# Reshaping a minibinder against a HigB family toxin

The target is a HigB family toxin from a type II toxin-antitoxin system of Pseudomonadaceae.

Target sequence: MRLLGRDKLLPLKGKSEQIDKWISSWVSEIANANWKSPDELIEQYPSAQKVKEGHFSFCVCSSRYFIELTIAFAQGIAIITAPIKKL

Starting binder sequence: NKEKKKLRIKLKFYMDILDKLLDYGEAVENGEELDPDIEKRVKSILRTLKRYRKNFKKKYKATDSLTKKIFAMLDIAILIAEYLIEYFKSLQ

The predicted pose of the binder on its target:
Amino acid sequence: MRLLGRDKLLPLKGKSEQIDKWISSWVSEIANANWKSPDELIEQYPSAQKVKEGHFSFCVCSSRYFIELTIAFAQGIAIITAPIKKL
Amino acid sequence: NKEKKKLRIKLKFYMDILDKLLDYGEAVENGEELDPDIEKRVKSILRTLKRYRKNFKKKYKATDSLTKKIFAMLDIAILIAEYLIEYFKSLQ
């Protein structure tokens, strides 16, 4: 995927080594992903939640933080939106 | 048919806009400075995209492959345009 918005993850940087490692791996996986459909995304990330068409929420390493990703599958483009902390 | 042909023409037109916005977004992500004149273009593009999405939503639902592609592309194009506007605000 052509991935934009990595700077949106700055607020999560340094909260823990585990979170930092998870984010680094996740960014690499999204950037290298070639998902052609939502089904392929869910197959790789079974715990990802579809918020609405083309919008997905990912739990950061069993934390209360979630990253939202908007994807245009036909174009192979993704953009990161601001992370959300769930209580 | 005529309706599907019309939608494919819209899709291509929106794809051309998206390609321009994506080139700008990637330049910013790579640390390149954008010409300030581009900010005015991006603001105009954002207003136009929001109008297109509003009008498209009045006539269509995301019920088939083609309409889903058009909605997804309008949504991501708007997000990229908004990302670029935040970039320009950060320079001031």
């Amino acid at each position: 995927m052509r991935l934009l918005g990595r700077d949106k993850l700055l607020p999560l940087k340094g909260k823990s080594e585990q979170i930092d490692k998870w984010i680094s791996s996740w960014v690499s996986e999204i950037a290298n992903a070639n998902w052609k459909s939502p089904d392929e995304l869910i197959e790789q990330y079974p715990s990802a939640q579809k918020v609405k068409e083309g919008h997905f929420s990912f739990c950061v390493c069993s934390s209360r933080y979630f990253i939202e990703l908007t994807i245009a599958f036909a174009q192979g483009i993704a953009i990161i939106t601001a992370p959300i902390k769930k209580l | 048919n005529k309706e599907k042909k019309k939608l494919r023409i819209k899709l291509k037109f929106y794809m051309d806009i998206l390609d321009k916005l994506l080139d700008y977004g990637e330049a910013v992500e790579n640390g390149e400075e954008l010409d300030p004149d581009i900010e005015k273009r991006v603001k105009s593009i954002l207003r136009t995209l929001k109008r297109y999405r509003k009008n498209f939503k009045k006539k269509y639902k995301a019920t088939d492959s083609l309409t889903k592609k058009i909605f997804a592309m309008l949504d991501i194009a708007i997000l990229i345009a908004e990302y670029l506007i935040e970039y320009f605000k950060s320079l001031q």

All structures and changes in binding described here are a model's predictions for each variant, not measurements.

## Helix 1 and the target's N-terminal strand

The first step changes binder Glu26 to Gln, Lys68 to Ile and Asp75 to Leu. Glu26 forms a salt bridge with target Arg2, while Lys68 and Asp75 only graze target Glu53 and His55. The set is expected to hurt badly, and no reliable complex emerges. Losing the charge opposite Arg2 is one possible cause.

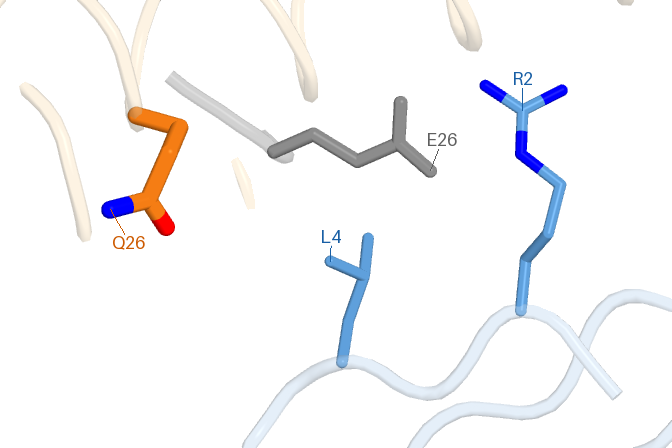
Glu26 to Gln, overlaid on the parent's pose near target Arg2 and Leu4, with the old side chain gray, the new one orange and target residues blue. Each close-up shows one of several predicted models, with close polar atoms joined by dashes; the text follows the consensus of the predictions, so the two can differ.

The parent, meaning the best design so far, next receives Glu29 to Arg and Ala72 to Leu. Glu29 rests on target Leu4, hydrogen-bonds to the Gly5 backbone and pairs with Arg6, though it lies near the like-charged Asp7. Binder Ala72 brushes the target's own Ala72. The pair is predicted to be very harmful, leaving the binding mode uncertain. Arginine may repel Arg6, or leucine may crowd a close approach.

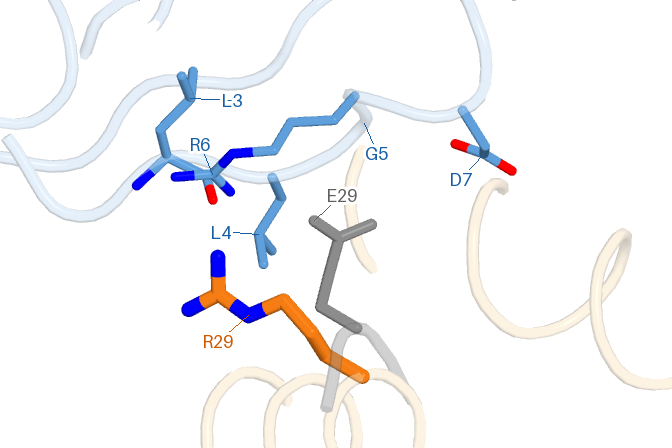
Glu29 to Arg, overlaid on the parent's pose beside target Leu3 through Asp7.

Changing Glu26 to Tyr and Glu29 to Ile replaces the acidic partners of target Arg2 and Arg6 together. This is expected to hurt severely. The model cannot place the binder convincingly, perhaps because neither new side chain offsets the arginines' charge.

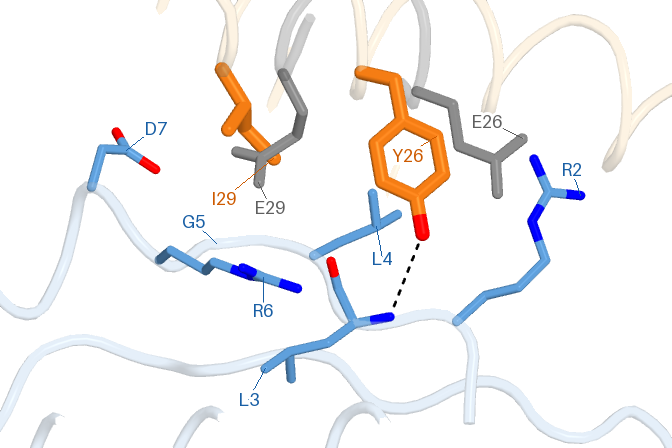
Glu26 to Tyr and Glu29 to Ile alongside target Arg2 through Asp7.

## Across helices 1 and 3

On helix 3, the substitutions are Ile76 to Asn and Leu79 to Ser. Ile76 nestles among target Ile71, Ala72, Ile77, Ala78 and Ile79, and binder Leu79 lies against target Thr70 and Ile79. The step is predicted to be very harmful, with no dependable docking. Polar side chains probably cover this hydrophobic patch poorly.

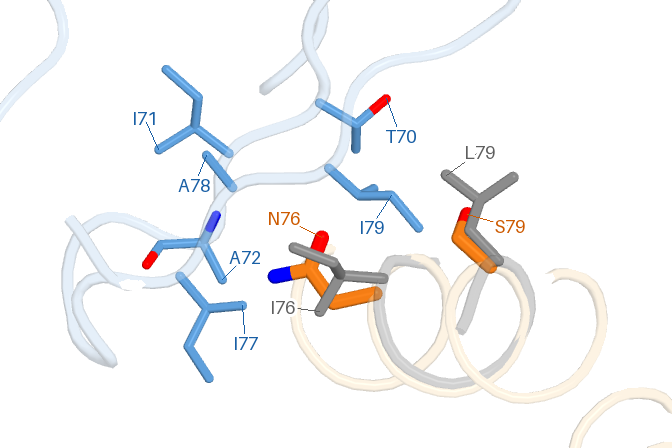
Ile76 to Asn and Leu79 to Ser, overlaid on the parent's pose near target Thr70, Ala72, Ile77 and Ile79.

Glu26 to Arg reverses the charge facing target Arg2, and Asp75 to Gly removes a side chain that skims target His55. Together they are expected to hurt greatly, and the complex becomes ill-defined. Repulsion between arginines could explain this, as could glycine's tendency to loosen a helix.

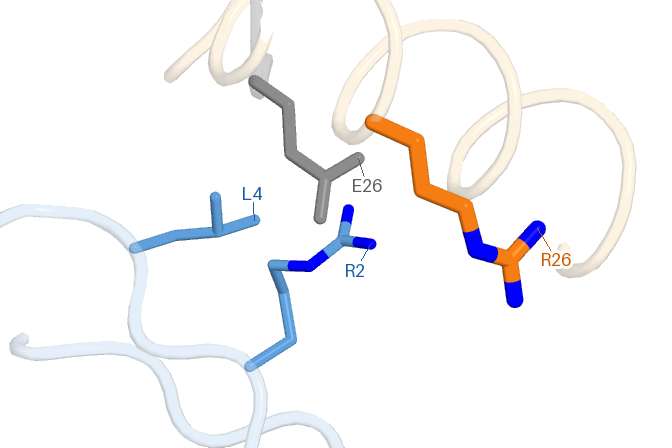
Glu26 to Arg near target Arg2 and Leu4.

The next step makes Met15 to Tyr and Glu29 to Asn. Met15 has only marginal contact with target Gln75, while Glu29 sits between target Arg6 and Asp7. This combination is predicted to be helpful and becomes the parent. Asn29 hydrogen-bonds to the target Leu3 backbone, and Tyr15 finds no steady partner. Binder Met73 now meets target Gln75 and Tyr83 hydrogen-bonds to target Asp7, while Ile76 loses some packing. A neutral amide may keep backbone bonding without repelling Asp7, though its effect cannot be separated from the tyrosine's.

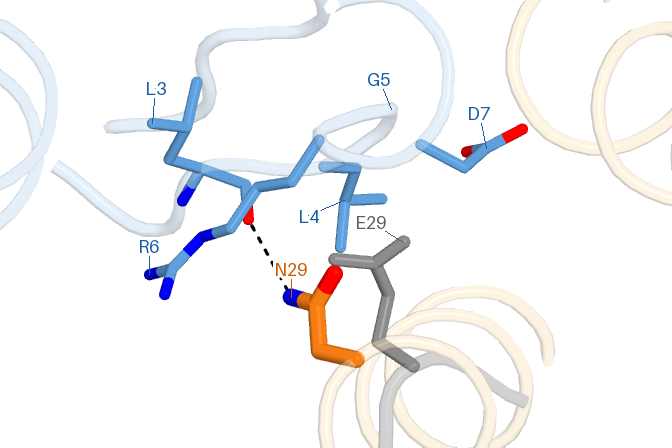
Glu29 to Asn beside target Leu3 through Asp7.

Lys69 to Gln and Tyr87 to Arg alter residues that lightly touch target Gln75 and Asp7, respectively. The pair is expected to hurt. Yet Gln69 packs against target Ala74, Arg87 forms a salt bridge with Asp7, and Ile76 regains target Ile79. These contacts do not explain the decline.

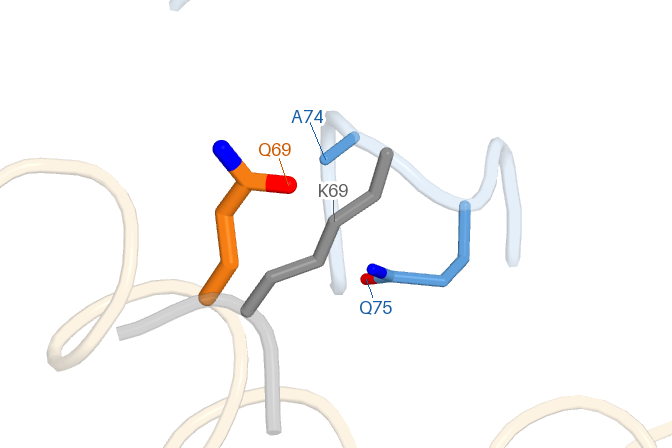
Lys69 to Gln near target Ala74 and Gln75.

The following variant combines Leu18 to Ile, Asp19 to Asn and Ile80 to Phe. Leu18 leans on target Ile77, Asp19 grazes target Arg2, and Ile80 sits against target Leu4. The trio is predicted to be very harmful and yields no trustworthy arrangement. The phenyl ring may be too large, but altered branching at 18 or lost charge at 19 could also matter.

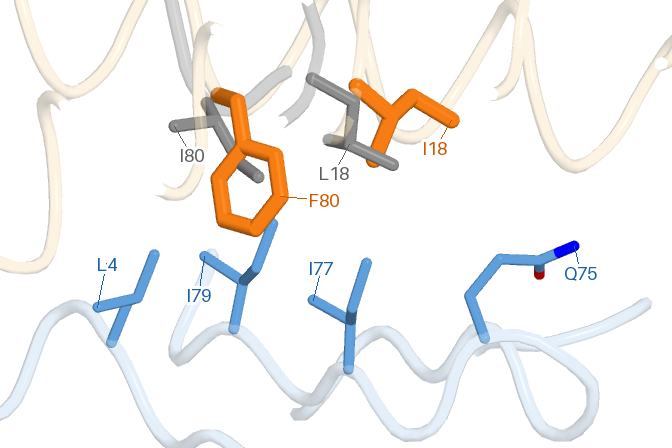
Ile80 to Phe and Leu18 to Ile near target Leu4, Gln75, Ile77 and Ile79.

Asp23 to Lys and Gly25 to Tyr change positions just within reach of target Arg2 and Leu4. They are expected to hurt considerably. Lys23 has no lasting contact, while Tyr25 packs on Leu4 and hydrogen-bonds to the target Gly5 backbone. However, the hydrogen bonds from binder Asn29 and Tyr83 disappear. The ring may displace these neighbors, and lysine adds positive charge near Arg2.

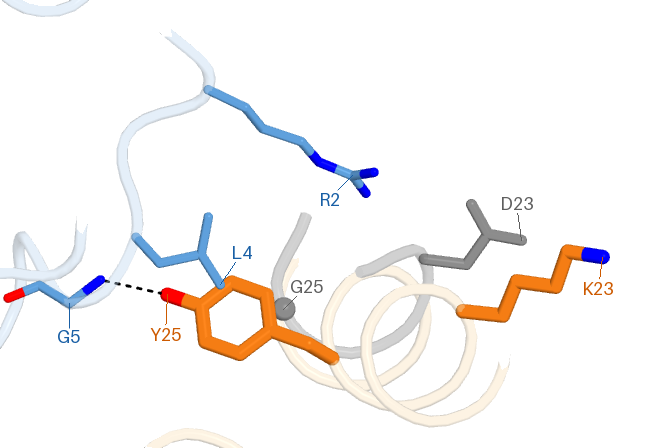
Gly25 to Tyr and Asp23 to Lys near target Arg2, Leu4 and Gly5.

## Around target Arg2

Binder Leu22 lies against target Arg2, Leu4 and Ile77, and Glu26 pairs with Arg2. Changing Leu22 to Asn and Glu26 to Asp is predicted to be harmless, though no better, so the parent stays. Asn22 touches only Arg2, Asp26 keeps the salt bridge, and Asn29 gains contact with target Arg6. Charge seems to matter more than length at position 26.

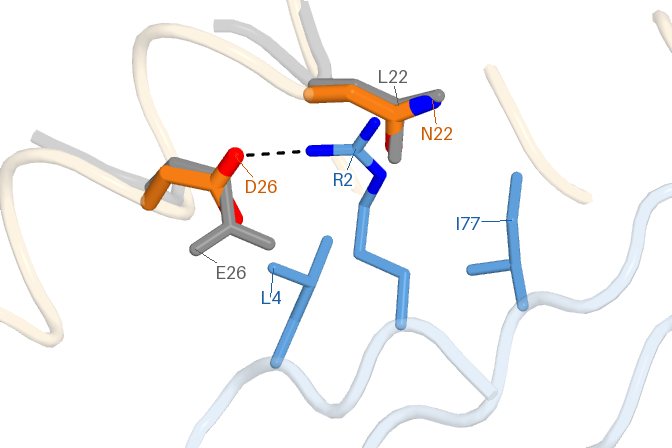
Leu22 to Asn and Glu26 to Asp near target Arg2, Leu4 and Ile77.

Leu18 to Asn, Glu26 to Thr and Asn29 to Met replace the partners of target Ile77, Arg2 and the Leu3 backbone. This step is expected to hurt sharply, and the model settles on no clear complex. Hydrophobic packing, a salt bridge and a hydrogen bond are all at risk, so the blame cannot be assigned.

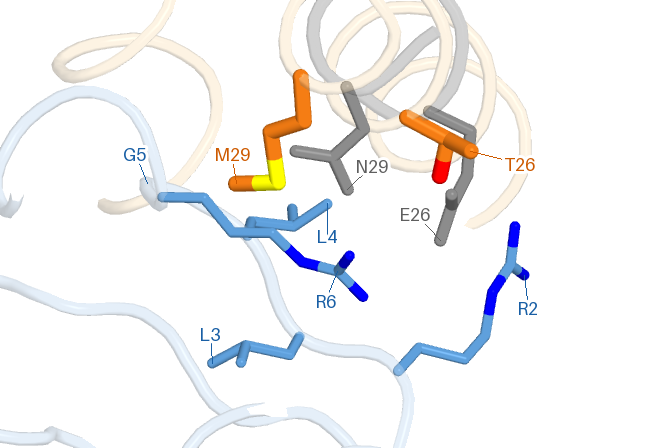
Asn29 to Met and Glu26 to Thr, overlaid on the parent's pose along target Arg2 through Arg6.

Asp23 to Trp and Glu26 to Arg exchange two acids near target Arg2, one barely in contact and the other salt-bridged. The result is predicted to be very harmful. Trp23 finds no consistent partner, and Arg26 merely brushes target Leu4. Again, Arg2 appears to need negative charge opposite it.

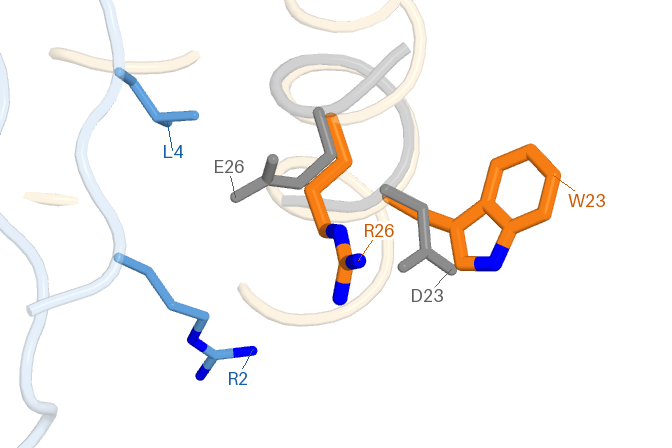
Glu26 to Arg and Asp23 to Trp near target Arg2 and Leu4.

## The hydrophobic patch and its rim

Helix 3 now takes Ile76 to Met, Ile80 to Tyr and Glu86 to Gln. The isoleucines cover target Ala72, Ile77 and Leu4, and Glu86 forms a salt bridge with target Lys8. These substitutions are expected to hurt badly, with no credible docking left. An aromatic ring at 80 may again be too bulky, although reshaping 76 or neutralizing 86 could contribute.

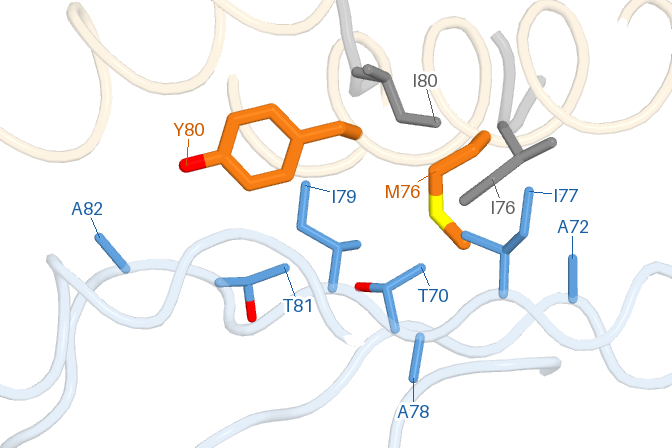
Ile76 to Met and Ile80 to Tyr near target Thr70, Ala72, Ile77 and Ile79.

Leu22 to Val and Leu79 to Lys come next. Leu22 contacts target Arg2, Leu4 and Ile77, and Leu79 rests on target Thr70. The pair is predicted to be helpful and is carried forward. Val22 keeps all three contacts, while Lys79 skims target His55, Thr70, Ile79 and Thr81. Binder Ile76 adds packing on target Thr70 and Ile71, and Asn29 on Arg6. The smaller valine may let the binder settle closer, and lysine may suit a partly exposed rim.

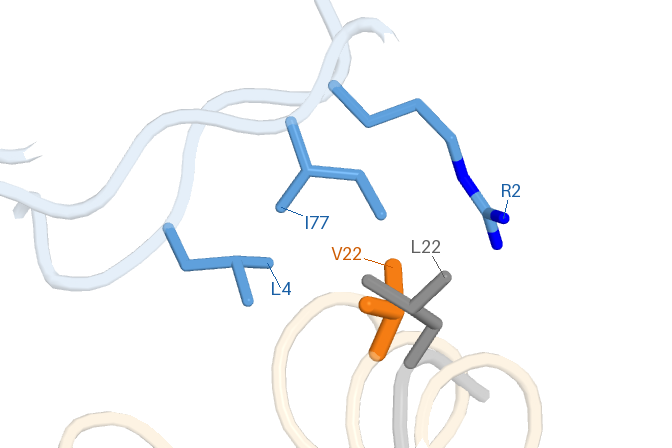
Leu22 to Val near target Arg2, Leu4 and Ile77.

In this parent, Asp19 forms a salt bridge with target Arg2, and binder Ala72 still grazes target Ala72. Asp19 to Glu with Ala72 to Ser is expected to make little difference and is not kept. Glu19 preserves the bridge, and Ser72 lightly touches target Ile71, Ala72 and Gln75. Either acid apparently serves at 19.

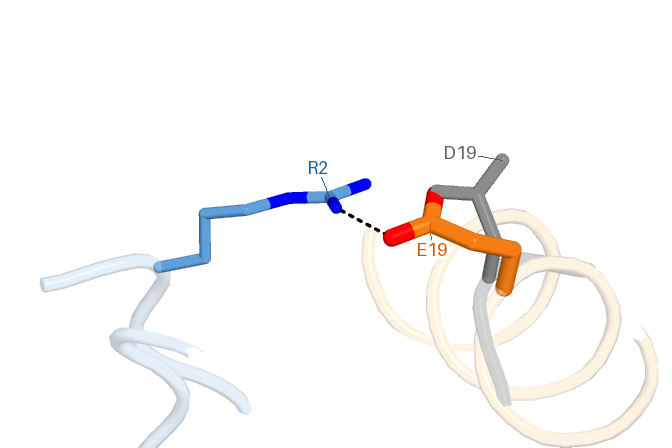
Asp19 to Glu beside target Arg2.

## Near target Gln75

Tyr15 now packs against target Gln75, and Asp23 pairs with target Arg2. Changing Tyr15 to Gln and Asp23 to Glu is predicted to be harmless but brings no gain, so the parent remains. Gln15 only brushes Gln75, Glu23 has no stable partner, and binder Asp19 and Val22 lose their contacts with Arg2. These contacts may be dispensable while Glu26 is present.

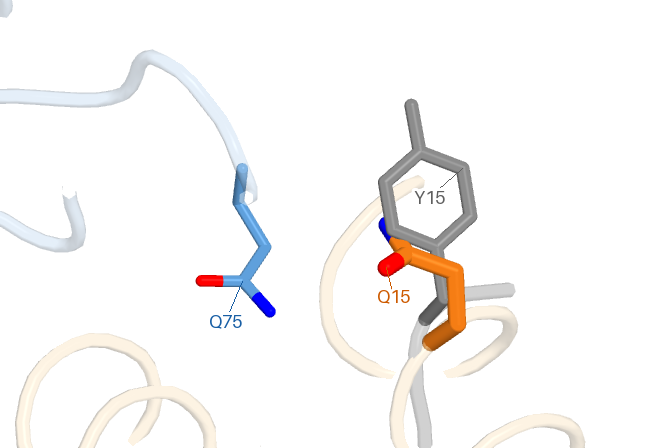
Tyr15 to Gln beside target Gln75.

Another step joins Ala72 to Ser, Met73 to Val and Ile80 to Val. Binder Ala72 barely meets target Ala72, Met73 lies on target Gln75, and Ile80 covers target Leu4 and Ile79. The set is expected to help and is adopted. Ser72 and Tyr15 both hydrogen-bond to Gln75, which Val73 only grazes, and Val80 keeps both hydrophobic contacts. Ile76 shifts from target Thr70 and Ile71 toward Gln75. Because Ser72 gave no gain alongside Glu19, the smaller valines may be what lets it fit usefully.

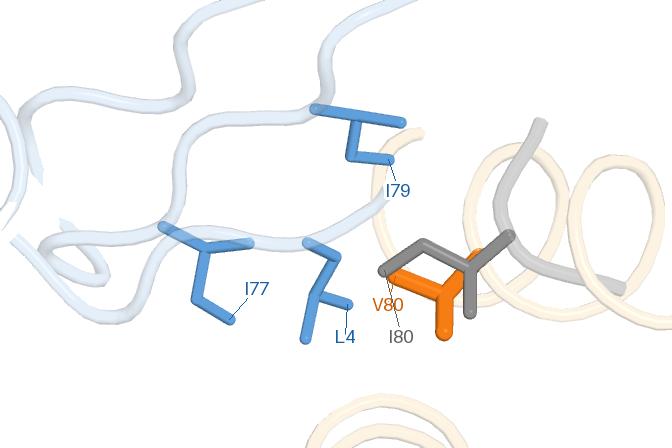
Ile80 to Val near target Leu4, Ile77 and Ile79.

## The interface as a whole

The best design carries Tyr15, Val22, Asn29, Ser72, Val73, Lys79 and Val80. It is predicted to bind far better than the starting design, with a confidently modelled interface.

Final binder sequence: NKEKKKLRIKLKFYYDILDKLVDYGEAVNNGEELDPDIEKRVKSILRTLKRYRKNFKKKYKATDSLTKKIFSVLDIAIKVAEYLIEYFKSLQ

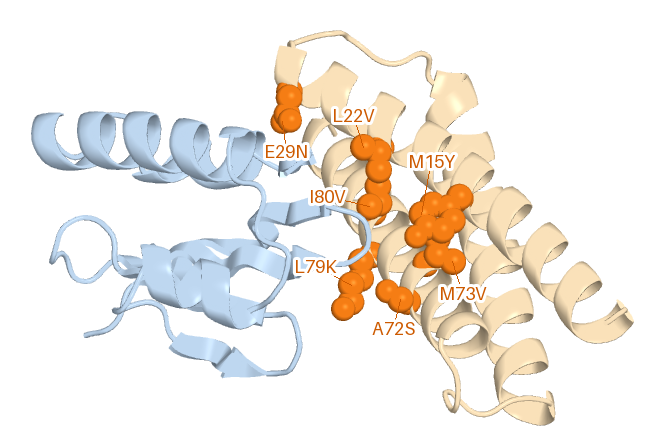
The final complex, with the target pale blue, the binder pale orange and side chains that differ from the start as orange spheres.

The predictions favor compact aliphatic side chains over target Leu4, Ile77 and Ile79, supplied by binder Leu18, Val22, Ile76 and Val80. Position 22 also tolerates asparagine, and position 79, at the rim, accepts lysine.

Around this core, they favor an acid at 26 facing target Arg2, supported by acids at 19 and 23. Asn29 bonds to the target backbone at Leu3 and Arg6, Tyr15 and Ser72 engage target Gln75, Tyr83 bonds to target Asp7, and Glu86 pairs with target Lys8.

The modelled results argue against losing the negative charge at 26, adding positive charge near target Arg2 or Arg6, placing aromatic rings at 25 or 80, and making 18 or 76 polar. Each warning rests on substitutions made in combination, so the recurring pattern at position 26 is the firmest guide.